Client: A tryptophan stands out among the many aliphatic and polar residues of this site on a rhodanese-related sulfurtransferase from Ruania.

The target sequence: MAVTTGTAWDVILSARPVAPEPGSTALSVRATYQQALYERALLVDLRAEQTRRDGAVHPDLAAVTVSPQELVSWLVNNPDTRPVVLLSEDGEQAREAAETLGELGLAQVSYAVGGFHAWLQAGLPARSAA

The starting 72-residue minibinder, our first reference: SLDYKHISKKELKKMAKKLIKKLRKKLRKAKSEKEAEIIEKEIIMAFILLLQALFNPKDIHKFVEFYNKIFQ

Predicted starting complex, target first:
Amino acid sequence: MAVTTGTAWDVILSARPVAPEPGSTALSVRATYQQALYERALLVDLRAEQTRRDGAVHPDLAAVTVSPQELVSWLVNNPDTRPVVLLSEDGEQAREAAETLGELGLAQVSYAVGGFHAWLQAGLPARSAA
Amino acid sequence: SLDYKHISKKELKKMAKKLIKKLRKKLRKAKSEKEAEIIEKEIIMAFILLLQALFNPKDIHKFVEFYNKIFQ
Repeated sequence: MAVTTGTAWDVILSARPVAPEPGSTALSVRATYQQALYERALLVDLRAEQTRRDGAVHPDLAAVTVSPQELVSWLVNNPDTRPVVLLSEDGEQAREAAETLGELGLAQVSYAVGGFHAWLQAGLPARSAA
Repeated sequence: SLDYKHISKKELKKMAKKLIKKLRKKLRKAKSEKEAEIIEKEIIMAFILLLQALFNPKDIHKFVEFYNKIFQ
């Protein structure tokens, strides 16, 4: 198993192989953090506004908020050279969106496995509830 | 008039695959930039309605109505 990012703590915190390279659909929350931190990916938070009031990834990561219903329109109207990584509450909605868009050929986007819940469990930088 | 609440996510994706394939074929045959833009908007609408249907079952009828319009 190879973690192509070279991040030792991703290996320590994950019991399963992660495919962190461009084109990979699934990313661990730690790989997601690294990609956003180094501005190699744009993090898109799909969670509802009410859920985001209870906590979000740290503002320094410059994540954008886009509802699942608006995601396609947003992607079309906001072409960016960076890959997109979707974040949902537990990873399932983001996974379904990313896999659907990729399988049907609109966009190659990734998702954060385990979502914001896993983000918090991993102790990654977050904004507390307002 | 149809009861769409029984269409599974798997079936929705299967319908979407057929729909996108048809629209992409139509786009390849477009004879003007204006015609191509119309078809591109239809492709985008198909994806919008698909994700809405996948995440909100009450919106499934909107996807199916669009599907039927394209395949009429």

Consultant: All the structures and binding effects we discuss are computed, not measured.

Client: What comes of mutating the binder's isoleucine 20 to methionine and phenylalanine 47 to arginine?

Consultant: Predicted binding is greatly reduced, and the model finds no reliable pose. In the reference, Ile20 only grazes the target's Leu104, but Phe47 rests against its Val72, Leu101, Leu104 and Leu106. A charge probably suits that greasy patch poorly.

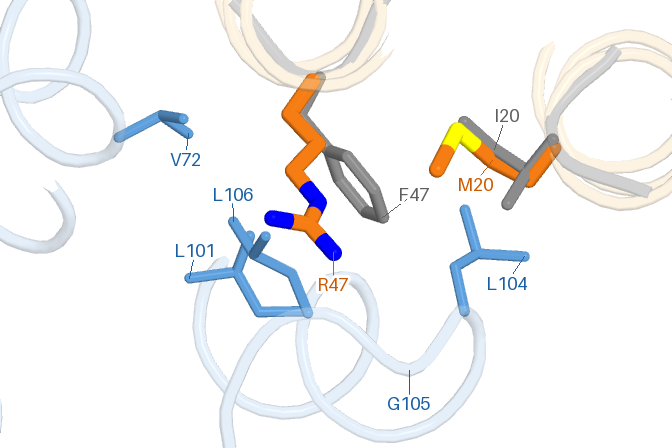
Phenylalanine 47 to arginine and isoleucine 20 to methionine on the earlier pose, near target Val72 and Leu104, with old side chains gray, new ones orange and target residues blue. These views use one predicted model apiece and draw its polar contacts as dashes; the text follows the consensus of the predictions, so the two can differ.

Client: And phenylalanine 47 to isoleucine, with leucine 50 to phenylalanine?

Consultant: Predicted affinity decreases sharply. The binder shifts, and Ile47 reaches the target's Ile12 but loses Leu101 and Leu104. Phe50 adds target Leu104 to its Thr100 contact, apparently without compensating.

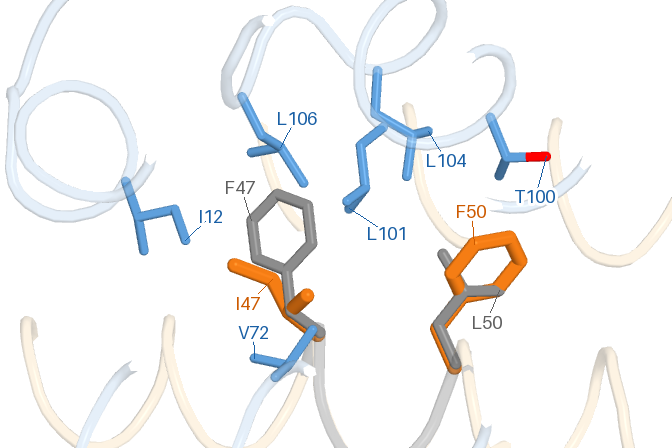
Phenylalanine 47 to isoleucine and leucine 50 to phenylalanine, with target Val72, Thr100 and Leu104.

Client: Glutamate 40 to glutamine and leucine 51 to methionine?

Consultant: Predicted binding is improved, making this the reference. On the second helix, Gln40 meets the target's Leu13, where glutamate had no stable partner. Met51 keeps target Val72 and adds Ala97 and Leu101, perhaps through its longer, flexible chain. Either mutation could be responsible.

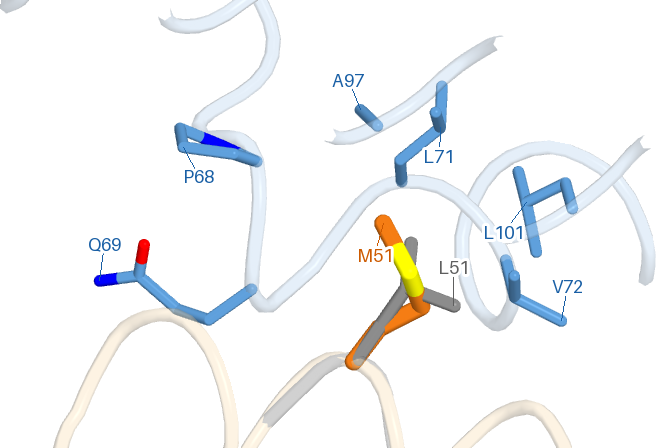
Leucine 51 to methionine, with target Val72, Ala97 and Leu101.

Client: How about arginine 24 to lysine, phenylalanine 47 to lysine and methionine 51 to isoleucine?

Consultant: This mutant is far less likely to bind, by the model, and has no trustworthy pose. It replaces Arg24, which hydrogen-bonds to the target's backbone, along with the hydrophobic pair covering target Val72 and Leu101, so blame is hard to assign.

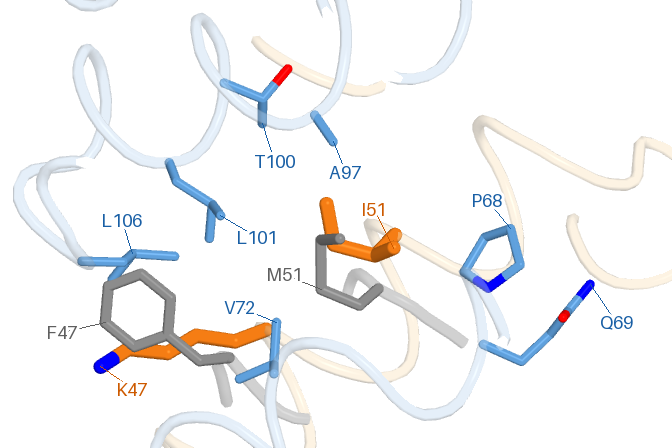
Phenylalanine 47 to lysine and methionine 51 to isoleucine, with target Val72, Ala97 and Leu101.

Client: Isoleucine 20 to valine and isoleucine 48 to arginine?

Consultant: Predicted affinity increases, and both are carried forward. Ile48 lay against the target's Val72 and Ser73; in a shifted pose, Arg48 leans on its Gln69 and forms a salt bridge with Glu70. That charge pairing plausibly helps, although Val20, now just brushing target Leu104, may contribute.

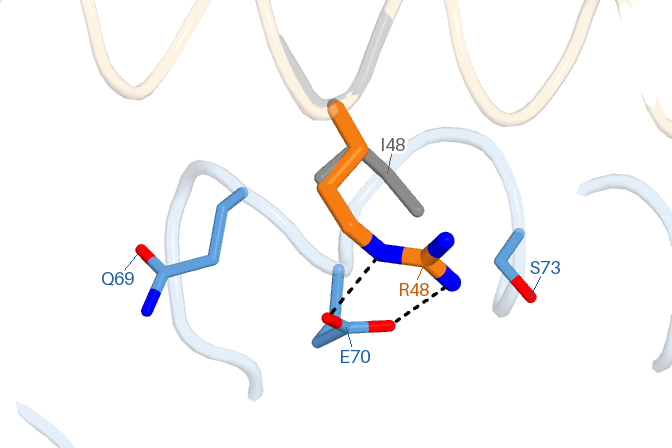
Isoleucine 48 to arginine, with target Gln69, Glu70 and Ser73.

Client: What about lysine 9 to arginine, lysine 13 to arginine and phenylalanine 55 to tyrosine?

Consultant: Predicted binding is reduced. Arg9 gains a salt bridge to the target's Glu96, while Arg13 loses that partner and keeps Glu103. Tyr55 trades target Glu96 for Gln69. These exchanges single out no cause.

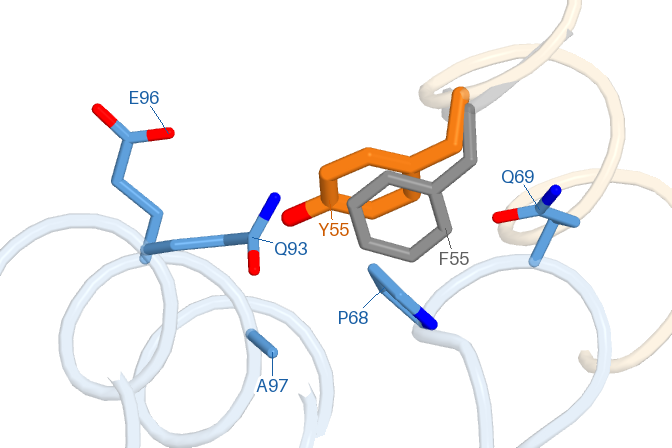
Phenylalanine 55 to tyrosine, with target Pro68, Gln69, Gln93 and Glu96.

Client: Arginine 24 to glutamate, isoleucine 43 to glutamate and isoleucine 44 to glutamate?

Consultant: There is a large decrease in predicted affinity. The pose moves, position 24 loses its hydrogen bond to the target's Gly105 backbone, and position 44 leaves target Trp9 and Ser73. Glu43 hardly reaches that tryptophan. Glutamate cannot donate arginine's hydrogen bond, and probably makes a poor cover for an aromatic ring.

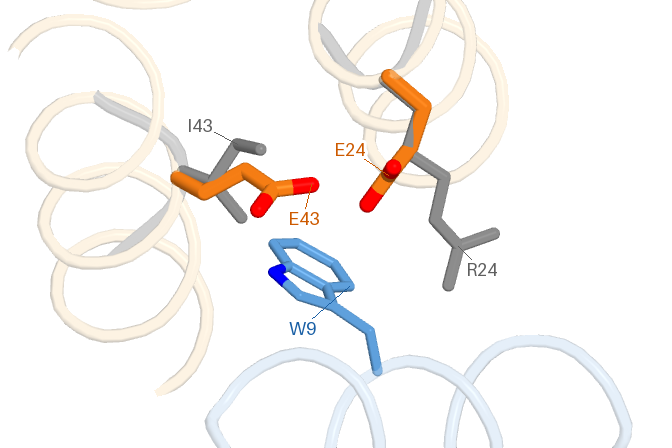
Arginine 24 to glutamate and isoleucine 43 to glutamate, with target Trp9.

Client: Lysine 9 to alanine and leucine 27 to histidine?

Consultant: Predicted binding is essentially unchanged, so the reference stays. Alanine gives up a marginal contact with the target's Glu96, and His27 only skims its Trp9.

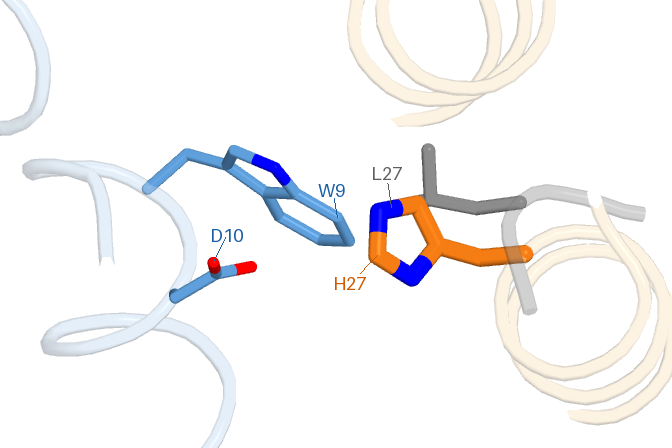
Leucine 27 to histidine, with target Trp9 and Asp10.

Client: Lysine 9 to tyrosine, leucine 27 to glutamate and isoleucine 43 to tyrosine?

Consultant: By the model, this one is much less likely to bind. Tyr9 has no lasting partner, but Glu27 gains the target's Gly6 and a hydrogen bond to its Trp9 backbone, and Tyr43 settles against that tryptophan. The added contacts leave the drop unexplained.

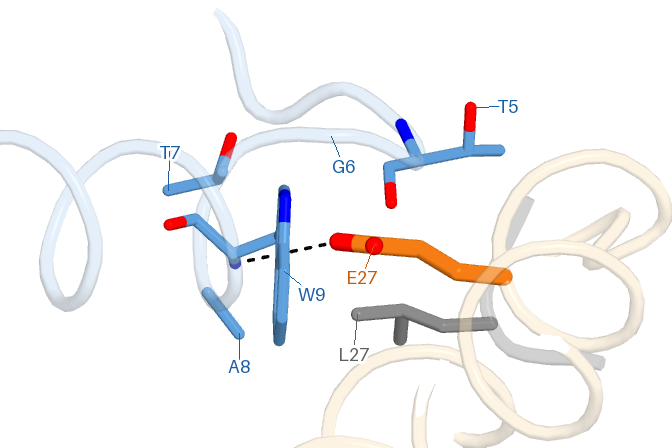
Leucine 27 to glutamate, with target Gly6 and Trp9.

Client: Isoleucine 7 to leucine, isoleucine 38 to arginine and tyrosine 67 to valine?

Consultant: Predicted binding is improved, and this becomes the reference. None of these positions holds a contact with the target, before or after. Binder Phe47 picks up target Gln69, but the contacts offer no real explanation.

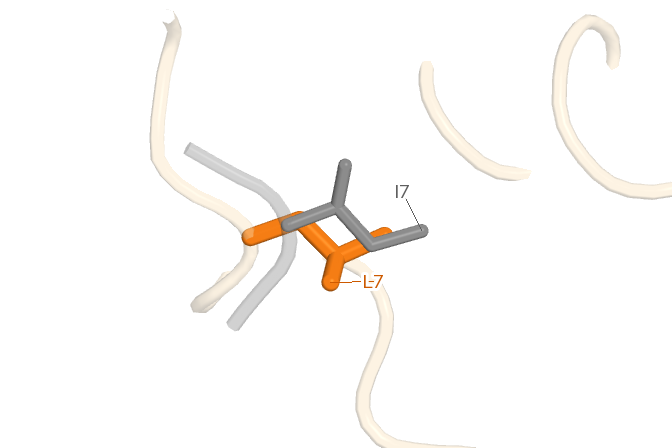
Isoleucine 7 to leucine, with no target residue close enough to draw.

Client: Alanine 36 to lysine, phenylalanine 47 to tyrosine and arginine 48 to isoleucine?

Consultant: Predicted affinity decreases. Position 36 stays off the interface. In a shifted pose, Tyr47 hydrogen-bonds to the target's Leu104 backbone but leaves Leu106. Ile48 forfeits the salt bridge to target Glu70, and binder Lys13 loses its bridges too, which may outweigh the new bond.

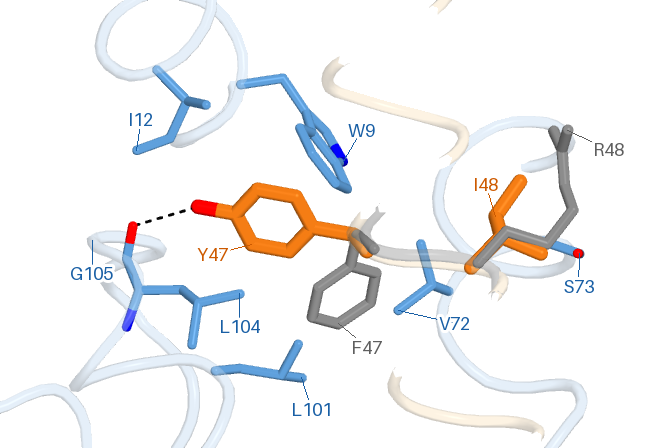
Phenylalanine 47 to tyrosine and arginine 48 to isoleucine, with target Val72, Ser73 and Leu104.

Client: Alanine 30 to serine and glutamine 40 to leucine?

Consultant: Predicted affinity holds about level, and we keep the reference. Ser30, in a loop, grazes the target's Gly6. Leu40 retains glutamine's contact with target Trp9 and adds Val76, to no evident benefit.

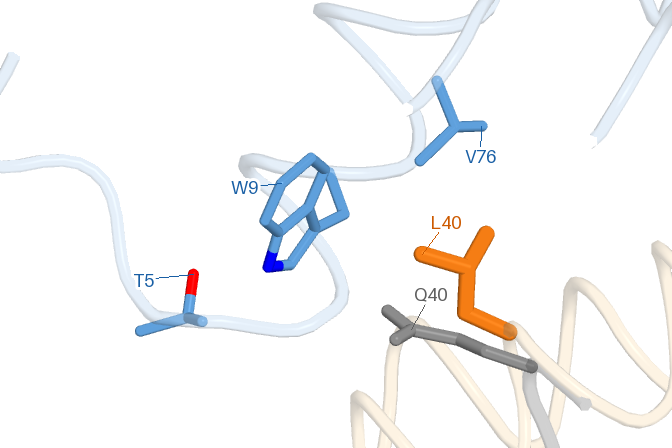
Glutamine 40 to leucine, with target Trp9 and Val76.

Client: Lysine 13 to arginine, glutamate 33 to asparagine and phenylalanine 55 to serine?

Consultant: The mutant is about as likely to bind, by the model, and is not adopted. Arg13 keeps the bridge to the target's Glu103 and exchanges Glu96 for Thr100, while position 33 remains peripheral. Ser55 abandons target Pro68, Gln93 and Glu96, suggesting that the ring there is dispensable.

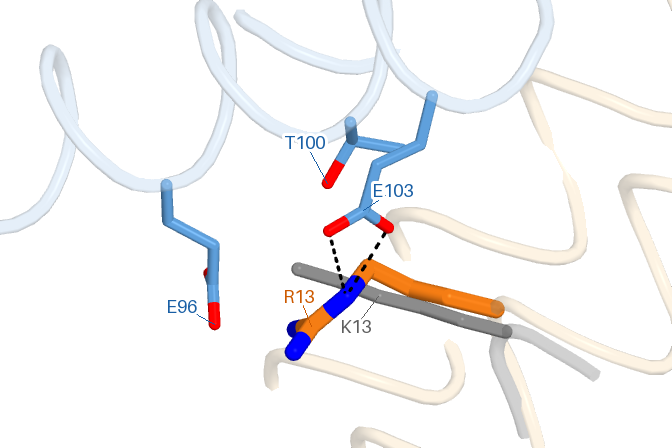
Lysine 13 to arginine, with target Glu96, Thr100 and Glu103.

Client: Lysine 9 to arginine and glutamine 40 to phenylalanine?

Consultant: Predicted binding is reduced. Arg9 bridges to the target's Glu96, as lysine does in this reference, and Phe40 touches its Trp9 and Val76, as leucine did. Both Arg9 mutants fare worse, but the contacts do not reveal why.

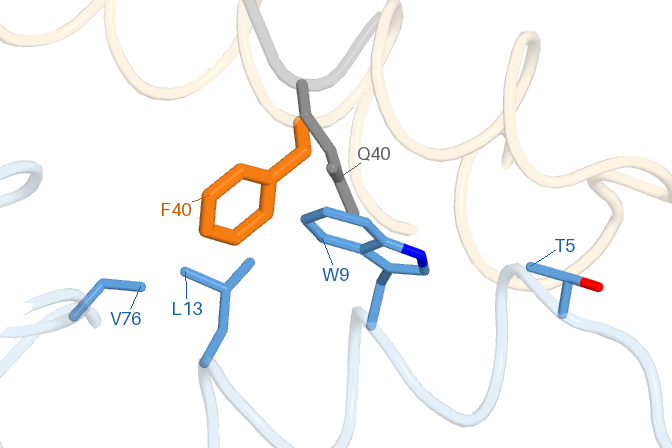
Glutamine 40 to phenylalanine, with target Trp9 and Val76.

Client: Lysine 31 to glutamine and phenylalanine 47 to lysine?

Consultant: Predicted affinity decreases steeply. Position 31 loses only a faint touch on the target's Met1. As the binder shifts, Lys47 leaves target Leu101 and Leu106 and hydrogen-bonds to the backbone of Leu13 and Leu104. Those bonds seem a poor substitute for hydrophobic packing.

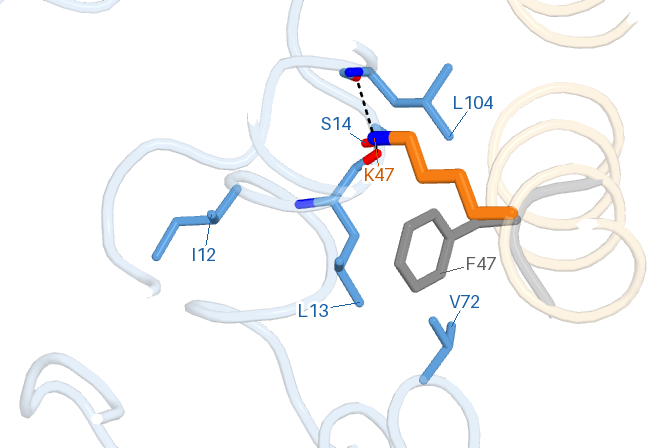
Phenylalanine 47 to lysine, with target Leu13, Val72 and Leu104.

Client: Lysine 13 to arginine and phenylalanine 47 to isoleucine?

Consultant: Predicted binding is strongly reduced. Ile47 keeps the target's Val72 and Leu106 but loses Gln69 and Leu101. Arg13 makes the same contacts as in the mutant that held level, so isoleucine is the likelier cause. Hydrophobicity alone appears insufficient here.

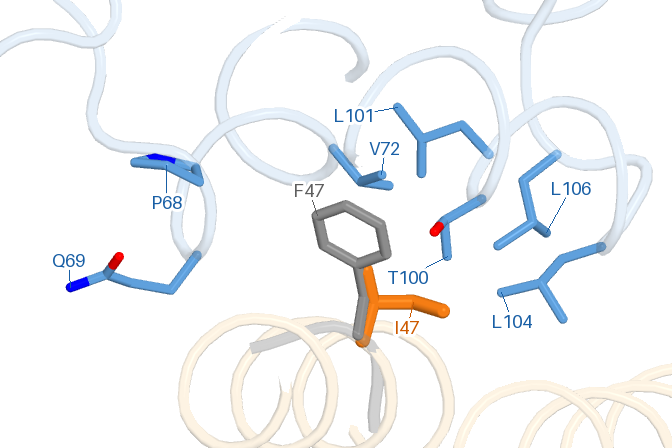
Phenylalanine 47 to isoleucine, with target Gln69, Val72, Leu101 and Leu106.

Client: Which design is best overall, and what does this target want?

Consultant: The current reference, which carries Leu7, Val20, Arg38, Gln40, Arg48, Met51 and Val67. Its predicted binding is greatly improved over the start, and its modelled interface is confident.

Its sequence: SLDYKHLSKKELKKMAKKLVKKLRKKLRKAKSEKEAERIQKEIIMAFRLLMQALFNPKDIHKFVEFVNKIFQ

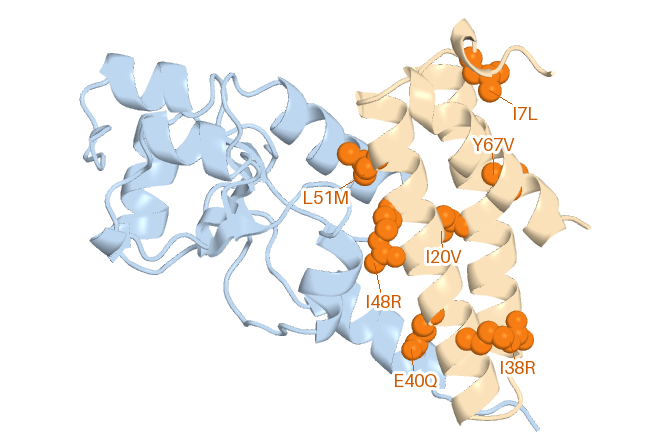
The final complex, with the target pale blue, the binder pale orange and side chains that differ from the start as orange spheres.

The predictions favor phenylalanine at binder position 47, against the target's Val72, Leu101 and Leu106. Every mutant replacing it fares worse, though each carries other mutations. Alongside it, they favor a flexible Met51 over target Ala97 and Thr100, with Ile44 and either glutamine or leucine at 40 against target Trp9.

Around this core, the model prefers positive side chains: Arg48 for the target's Glu70, Lys13 (or arginine) for its Glu103, and Arg24 for its Gly105 backbone. Binder position 55 appears able to do without its ring. The predictions argue against a charged, branched or hydroxyl-bearing side chain at 47, against combining glutamates at 24, 43 and 44, and against assuming that more contacts mean tighter binding.